A surface that mixes greasy side chains with exposed peptide backbone poses a double problem, because a binder has to cover the nonpolar groups without stranding the polar ones away from water. The site examined here, on a DNA-binding transcriptional regulator of the PadR family from Bacillota, was of this kind, with a methionine-bearing helix running into a loop. All structures and outcomes below were computed, and they express the predicted quality of an interface without support from any experiment.

The target sequence was: MPKVQESPLTETAFLILLAMYKPNHGYGVMQFVMEKTKGRVVFGPGTLYGAINNLAKKGWIKALPAESGERKKEYIITDLGRLQVEAEMKRLREVYRIGEEILKNKGVEIDEKI

The starting binder, a nanobody (VHH), was: EVQLLESGGGEVQPGGSLRLSCAASGFTVSSNIMSWYRQAPGKQREWVSVIYPEGPTLYAESVKGRFTISRDNAKNTLYLQMSSLRAEDTAVYYCAKTVRDAGIKKHYWGQGTLVTVKP

Modelled complex:
């Protein structure tokens, strides 16, 4: 039975998984990430393709059947992939709360609008 | 030395058009990921558009259908054609070269050019 990864997801892996909660292809993933991060994260084509292949090998996303060879290959997150995202959200919440507590005690305010 | 110089900003009426230019030196525009960003007063800088060496272009939803990114390889210049301008498009617009993709977020920035859409 595949297990939830114990180490943190890279930002790249996490964002790609989120982009694939609905059927999506490489161009759509680039658009999603650029929009959501307001351009902070910019994928090069090689980096994106390599990351997609790695996630597919892990079984976290799967390729969807193509009816036409001319359509771009689409992927969708699997149940195992969703478990990775949920675990990473829990980890990020913990890390954020630790940082928030320490920085608040030092008078540092984090802008909550991104 | 990488240098980016934006021009073409100015004041315009709502619904008007402007074309921004970004003259580049020290690298080849057509071989790099090139972007436009903007920053309105009191807001974080946000992505507007990107053009990849292979040719694909992407746009923020707020500008899709109104803005067109392009380049002129002979002039080593990036462009942003803006039409149907709205008050919310008022911002300083920046040309950017991305040195690395998703791993290390480095951009070379120009000085910016101000676009003001009158109320």

Residues were numbered sequentially along each chain, not by an antibody scheme. In the starting model, the binder's CDR2 lay mainly against target helix residues Tyr27, Met30, Gln31 and Met34. Its framework met the stretch from Met34 to Gly39, and its CDR3 followed the target loop from Arg40 to Gly44. Each mutant of the binder was made from the best design so far and compared with it.

The mutant Leu58→Glu + Ala102→Ile was inferior by the score. In CDR2, Leu58 had rested against target Met30 and Gln31, whereas Ala102 in CDR3 had only grazed Thr12 and Val42. The mutant could not be placed reliably on the target, so its contacts were unknown. A charge beside methionine was a plausible liability, but the effects of the two mutations could not be separated.

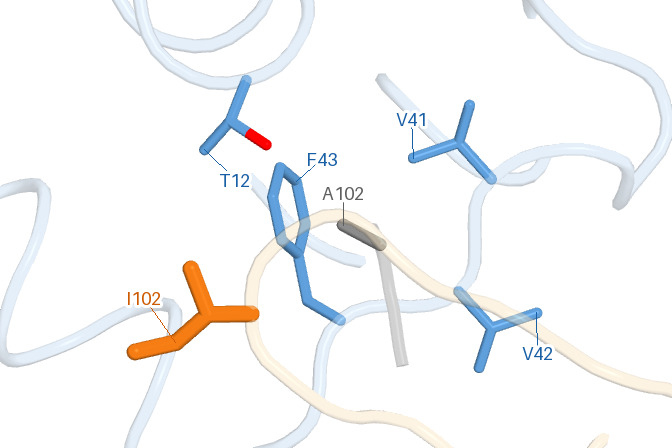
Ala102→Ile, laid onto the earlier design's pose, with the old side chain in gray, the new one in orange and target Thr12, Val41, Val42 and Phe43 in blue. Dashes in these pictures mark polar contacts in a single prediction; the text counts only contacts that most of the models share.

Leu58→Pro was expected to reduce affinity. The leucine contacts with target Met30 and Gln31 gave way to a model with no dependable binding geometry. Proline offers less reach than leucine and constrains the backbone, and either property might have disturbed this part of CDR2.

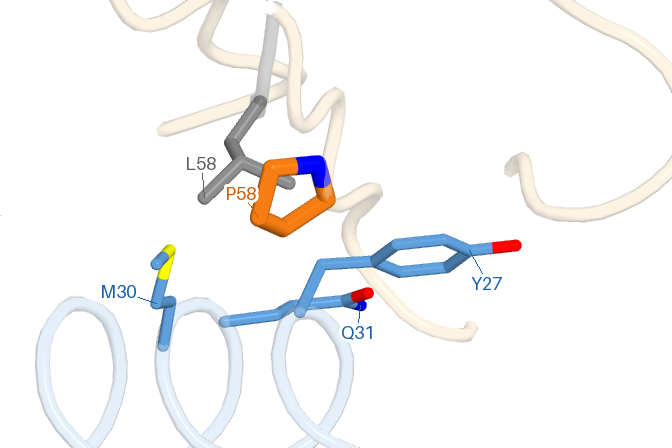
Leu58→Pro beside target Tyr27, Met30 and Gln31.

Tyr52→Phe, also in CDR2, left the score essentially unchanged. Tyrosine had lain against target Met30 and Pro45 and hydrogen-bonded to the backbone of Phe43. Phenylalanine lost that bond but kept the packing and extended it to Gly44, while binder Glu54 came against Pro45. The hydroxyl thus seemed dispensable, although the starting design was retained.

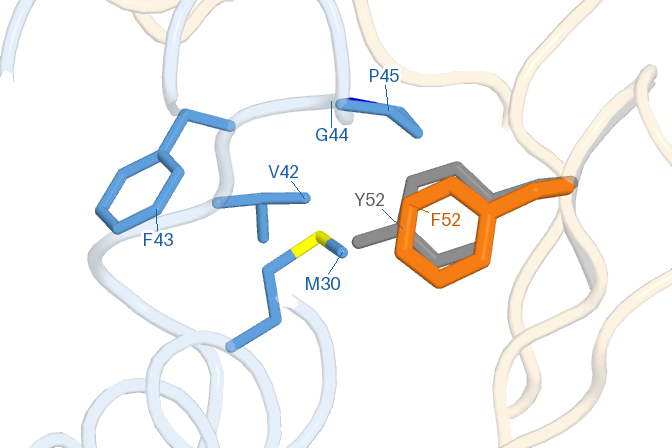
Tyr52→Phe with target Met30 and the segment from Val42 to Pro45.

With Lys105→Thr in CDR3, the binder was superior by the score, and this mutant became the best design so far. Lysine had leaned on target Arg40, whereas threonine contacted Val42 and hydrogen-bonded to its backbone. Binder His107 also gained a hydrogen bond to the backbone of Gly39. A short hydroxyl-bearing side chain probably suited the exposed loop better than a long cationic one beside an arginine.

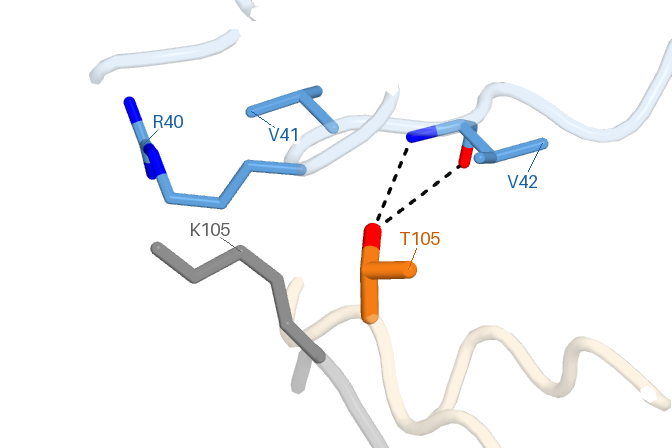
Lys105→Thr alongside target Arg40, Val41 and Val42.

Tyr52→Thr made no appreciable difference to predicted affinity and was not carried forward. The smaller residue still touched target Pro45 but gave up Met30 and the bond to Phe43. Binder Val50 now reached Met30, perhaps in compensation, while framework residues Glu46 and Trp47 lost their packing against target Lys38 and Gly39, respectively.

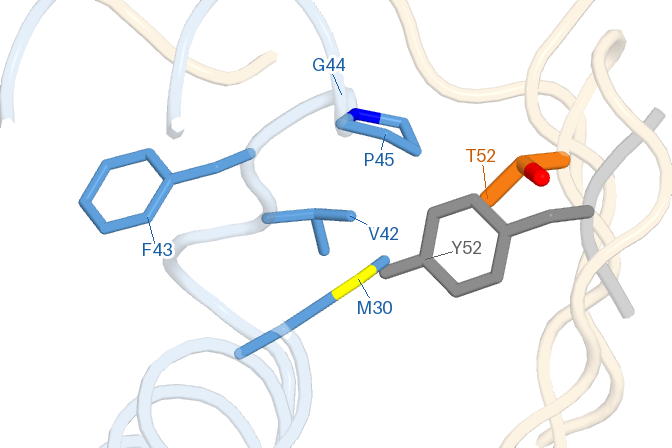
Tyr52→Thr among target Met30, Val42, Phe43, Gly44 and Pro45.

At the same position, Tyr52→Asp proved inferior by the score. Like threonine, aspartate kept only target Pro45, and binder Glu46 again left Lys38. In addition, binder Glu61 no longer lay against target Glu35. Since threonine had tolerated the same local losses, the penalty more likely came from placing a carboxylate in largely nonpolar surroundings than from removing the ring.

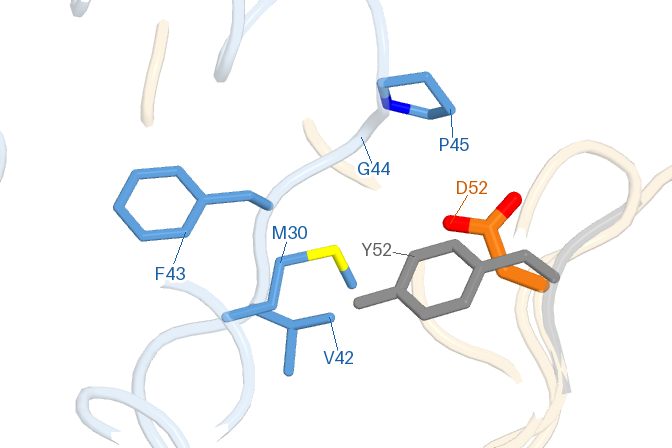
Tyr52→Asp facing target Met30 and residues Val42 to Pro45.

For Leu58→Ser, the prediction was reduced affinity. Leucine had contacted target Met30 in the best design so far, and no trustworthy placement emerged for the mutant. Serine imposes none of proline's backbone constraint, so the two results together suggested a need for nonpolar bulk at this position.

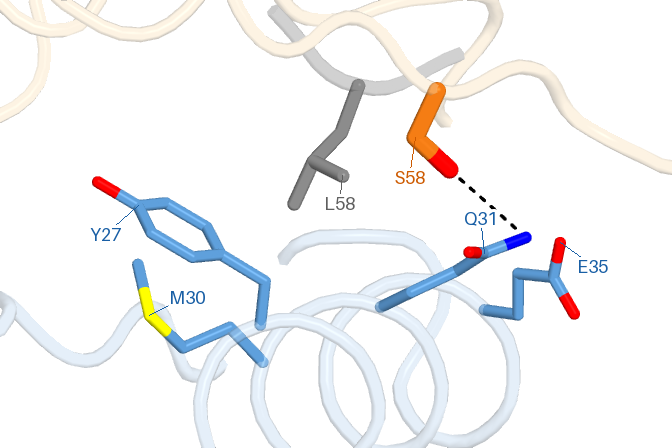
Leu58→Ser near target Tyr27, Met30, Gln31 and Glu35.

The CDR1 mutation Ile33→Phe was markedly inferior by the score. Isoleucine had only skimmed target Val42, Phe43 and Gly44, and the mutant's binding mode was uncertain. Such light contacts did not explain so large a penalty, although a rigid ring may have been too big for the space beside the loop.

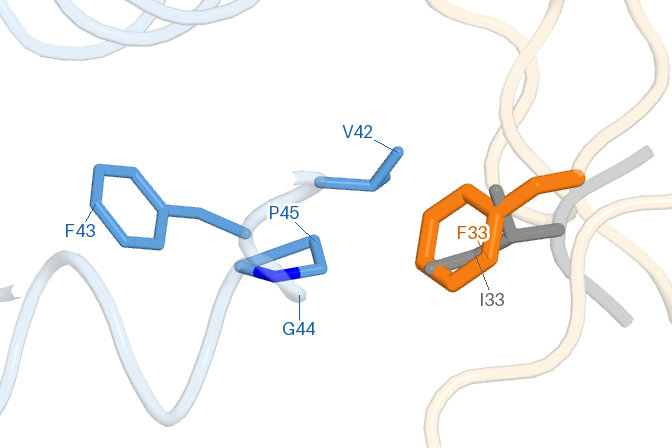
Ile33→Phe next to target Val42, Phe43, Gly44 and Pro45.

Thr98→Ile, in CDR3, was expected to enhance affinity greatly and was carried forward. The old and new residues alike sat against target Val42, but isoleucine replaced a hydroxyl with hydrocarbon while preserving the branched shape, presumably a better match for valine. Elsewhere, binder Trp47 gained contact with target Gln31, and binder His107 with Arg40, suggesting that the wider interface had settled more closely.

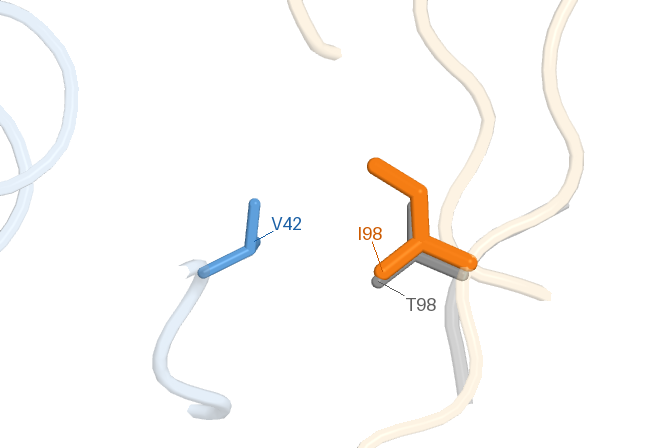
Thr98→Ile opposite target Val42.

On this background, Tyr52→Leu was equivalent by the score, and tyrosine stayed. Leucine kept target Met30 and reached Tyr27, while relinquishing Pro45 and the hydrogen bond to Phe43. One set of contacts had apparently been traded for another of similar worth, in keeping with the other uncharged replacements here.

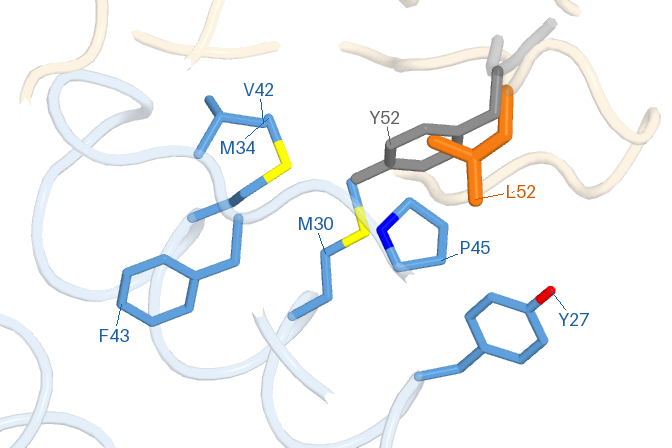
Tyr52→Leu with target Tyr27, Met30, Met34, Val42, Phe43 and Pro45.

The pair Tyr59→Thr + Arg100→Ser was superior by the score, and both mutations entered the best design so far. In CDR2, residue 59 bonded to target Gln31 through its own backbone before and after the change. In CDR3, Arg100 had hydrogen-bonded to target Thr12 and lain against Phe43, whereas serine bonded to the backbone of Val42 and Gly44. A small hydroxyl group could plausibly approach these peptide groups closely, but neither mutation was tested alone, so the gain belonged to the pair.

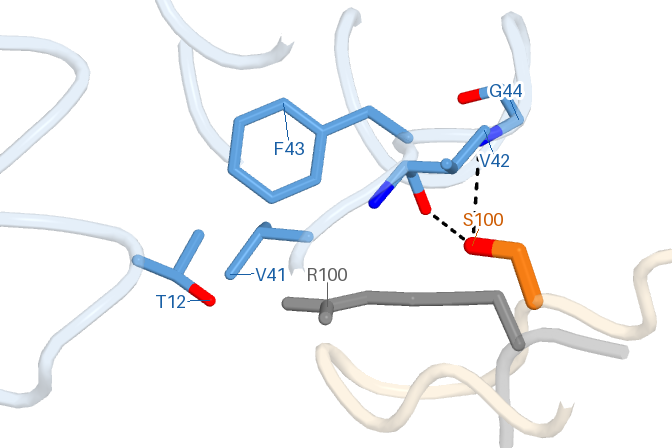
Arg100→Ser with target Thr12 and the loop from Val41 to Gly44.

Thr105→Glu was predicted to reduce affinity sharply. Glutamate touched target Val41 and Val42 but lacked threonine's contact with Arg40 and its hydrogen bond to the Val42 backbone. Binder Trp47 also lost Gln31, and Ser100 lost its bond to target Gly44. No salt bridge to Arg40 appeared in return. Like lysine before it, glutamate was probably too long and too highly charged to fit snugly against the loop.

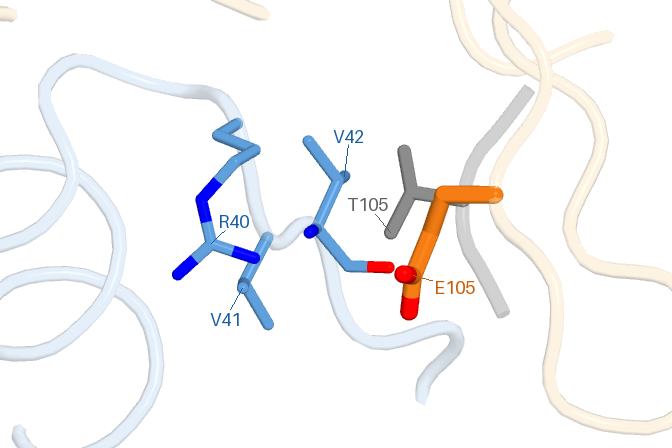
Thr105→Glu beside target Arg40, Val41 and Val42.

In CDR2, Val50→Phe gave a mutant that was inferior by the score. Valine had contacted target Met34, and the ring covered Met30 as well. However, binder Tyr52 shifted from Met30 to Tyr27, Trp47 lost target Gln31, and Ser100 exchanged its bond to Gly44 for contact with Phe43. The added bulk seemed to win its own contact at the expense of its neighbours' fit.

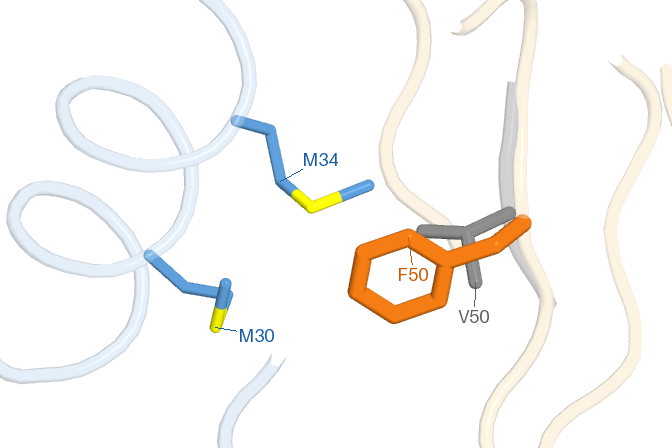
Val50→Phe against target Met30 and Met34.

Ile33→Thr + Leu58→Tyr left predicted affinity about where it was, and neither mutation was kept. Thr33 made no persistent contact where isoleucine had brushed target Val42 and Gly44. Tyr58 covered Tyr27, Met30 and Met34, just as leucine did in the best design so far. Binder Pro56 lost Tyr27, and Ser100 lost its bond to Gly44. A large ring therefore appeared acceptable at position 58, although opposing effects of the two mutations could not be excluded.

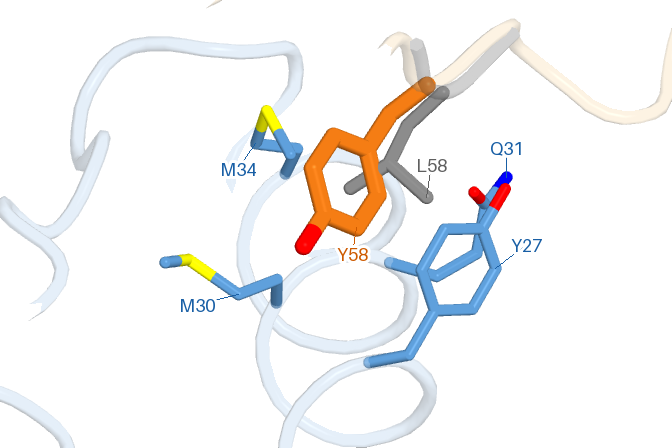
Leu58→Tyr over target Tyr27, Met30, Gln31 and Met34.

Ser100→Thr was neutral by the score, so serine remained. Threonine rested on target Val42 instead of hydrogen-bonding to the backbone of Val42 and Gly44. Packing by the extra methyl group may have offset the polar loss, which cautioned against treating serine's bonds as essential.

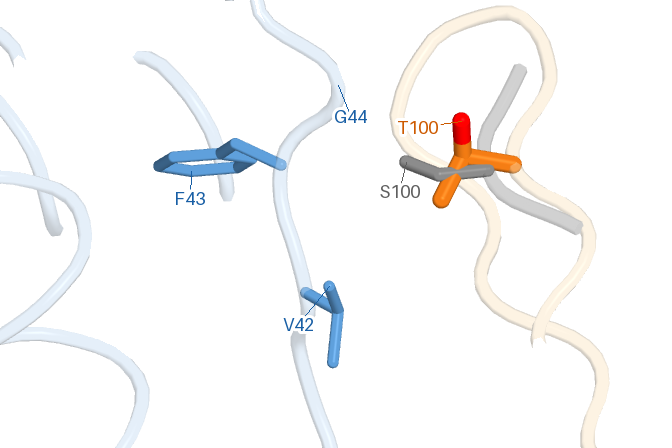
Ser100→Thr along target Val42, Phe43 and Gly44.

The CDR3 mutation Ala102→Gly was expected neither to enhance nor to reduce affinity and was not adopted. Alanine and glycine each made only glancing contact with target Thr47, so the methyl group probably contributed little.

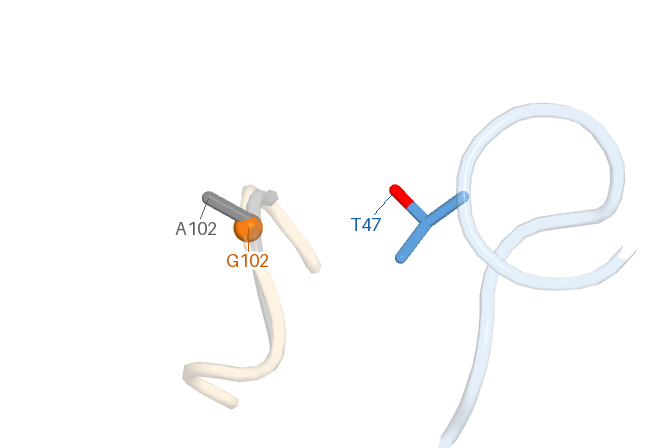
Ala102→Gly near target Thr47.

The best design overall combined Thr98→Ile and Lys105→Thr with the pair Tyr59→Thr + Arg100→Ser. It was far superior to the starting design by the score, and its interface was predicted with confidence.

Its sequence was: EVQLLESGGGEVQPGGSLRLSCAASGFTVSSNIMSWYRQAPGKQREWVSVIYPEGPTLTAESVKGRFTISRDNAKNTLYLQMSSLRAEDTAVYYCAKIVSDAGITKHYWGQGTLVTVKP

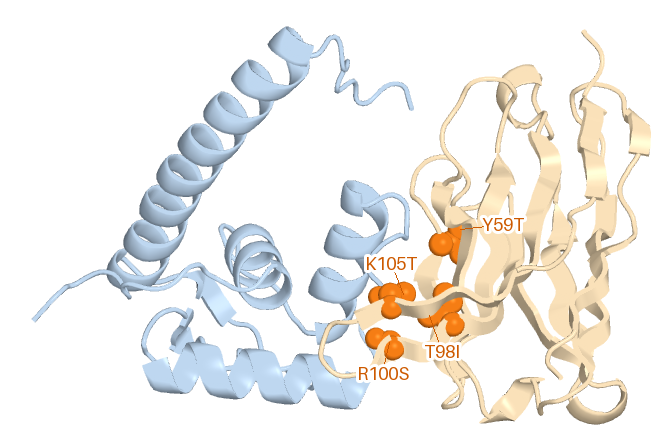
The whole final complex, with the target in pale blue, the binder in pale orange and the side chains that differ from the start as orange spheres.

Taken together, the predictions favored nonpolar cover for the target's methionines and Val42, with short polar side chains along the loop backbone. In the binder's CDR3, the clearest preferences were for hydrophobic isoleucine at 98 and hydrogen-bonding threonine at 105, both directed at target Val42, while serine or threonine served at 100. In CDR2, they favored compact valine at 50 against target Met34 and a sizeable, mostly nonpolar residue at 58 over Tyr27, Met30 and Met34. Position 52 accepted every uncharged residue tried.

The modelled interface also rested on binder Tyr37 and His107 at target Gly39, Glu46 at Lys38, Trp47 across the helix end, and the backbone of residues 59 and 61 at Gln31 and Glu35. Of these, only residue 59 was varied, so the side-chain needs of the rest remained untested. The predictions disfavored aspartate at 52, long charged residues at 105, serine or proline at 58, and phenylalanine at 33 or 50, even where the larger ring touched more of the target.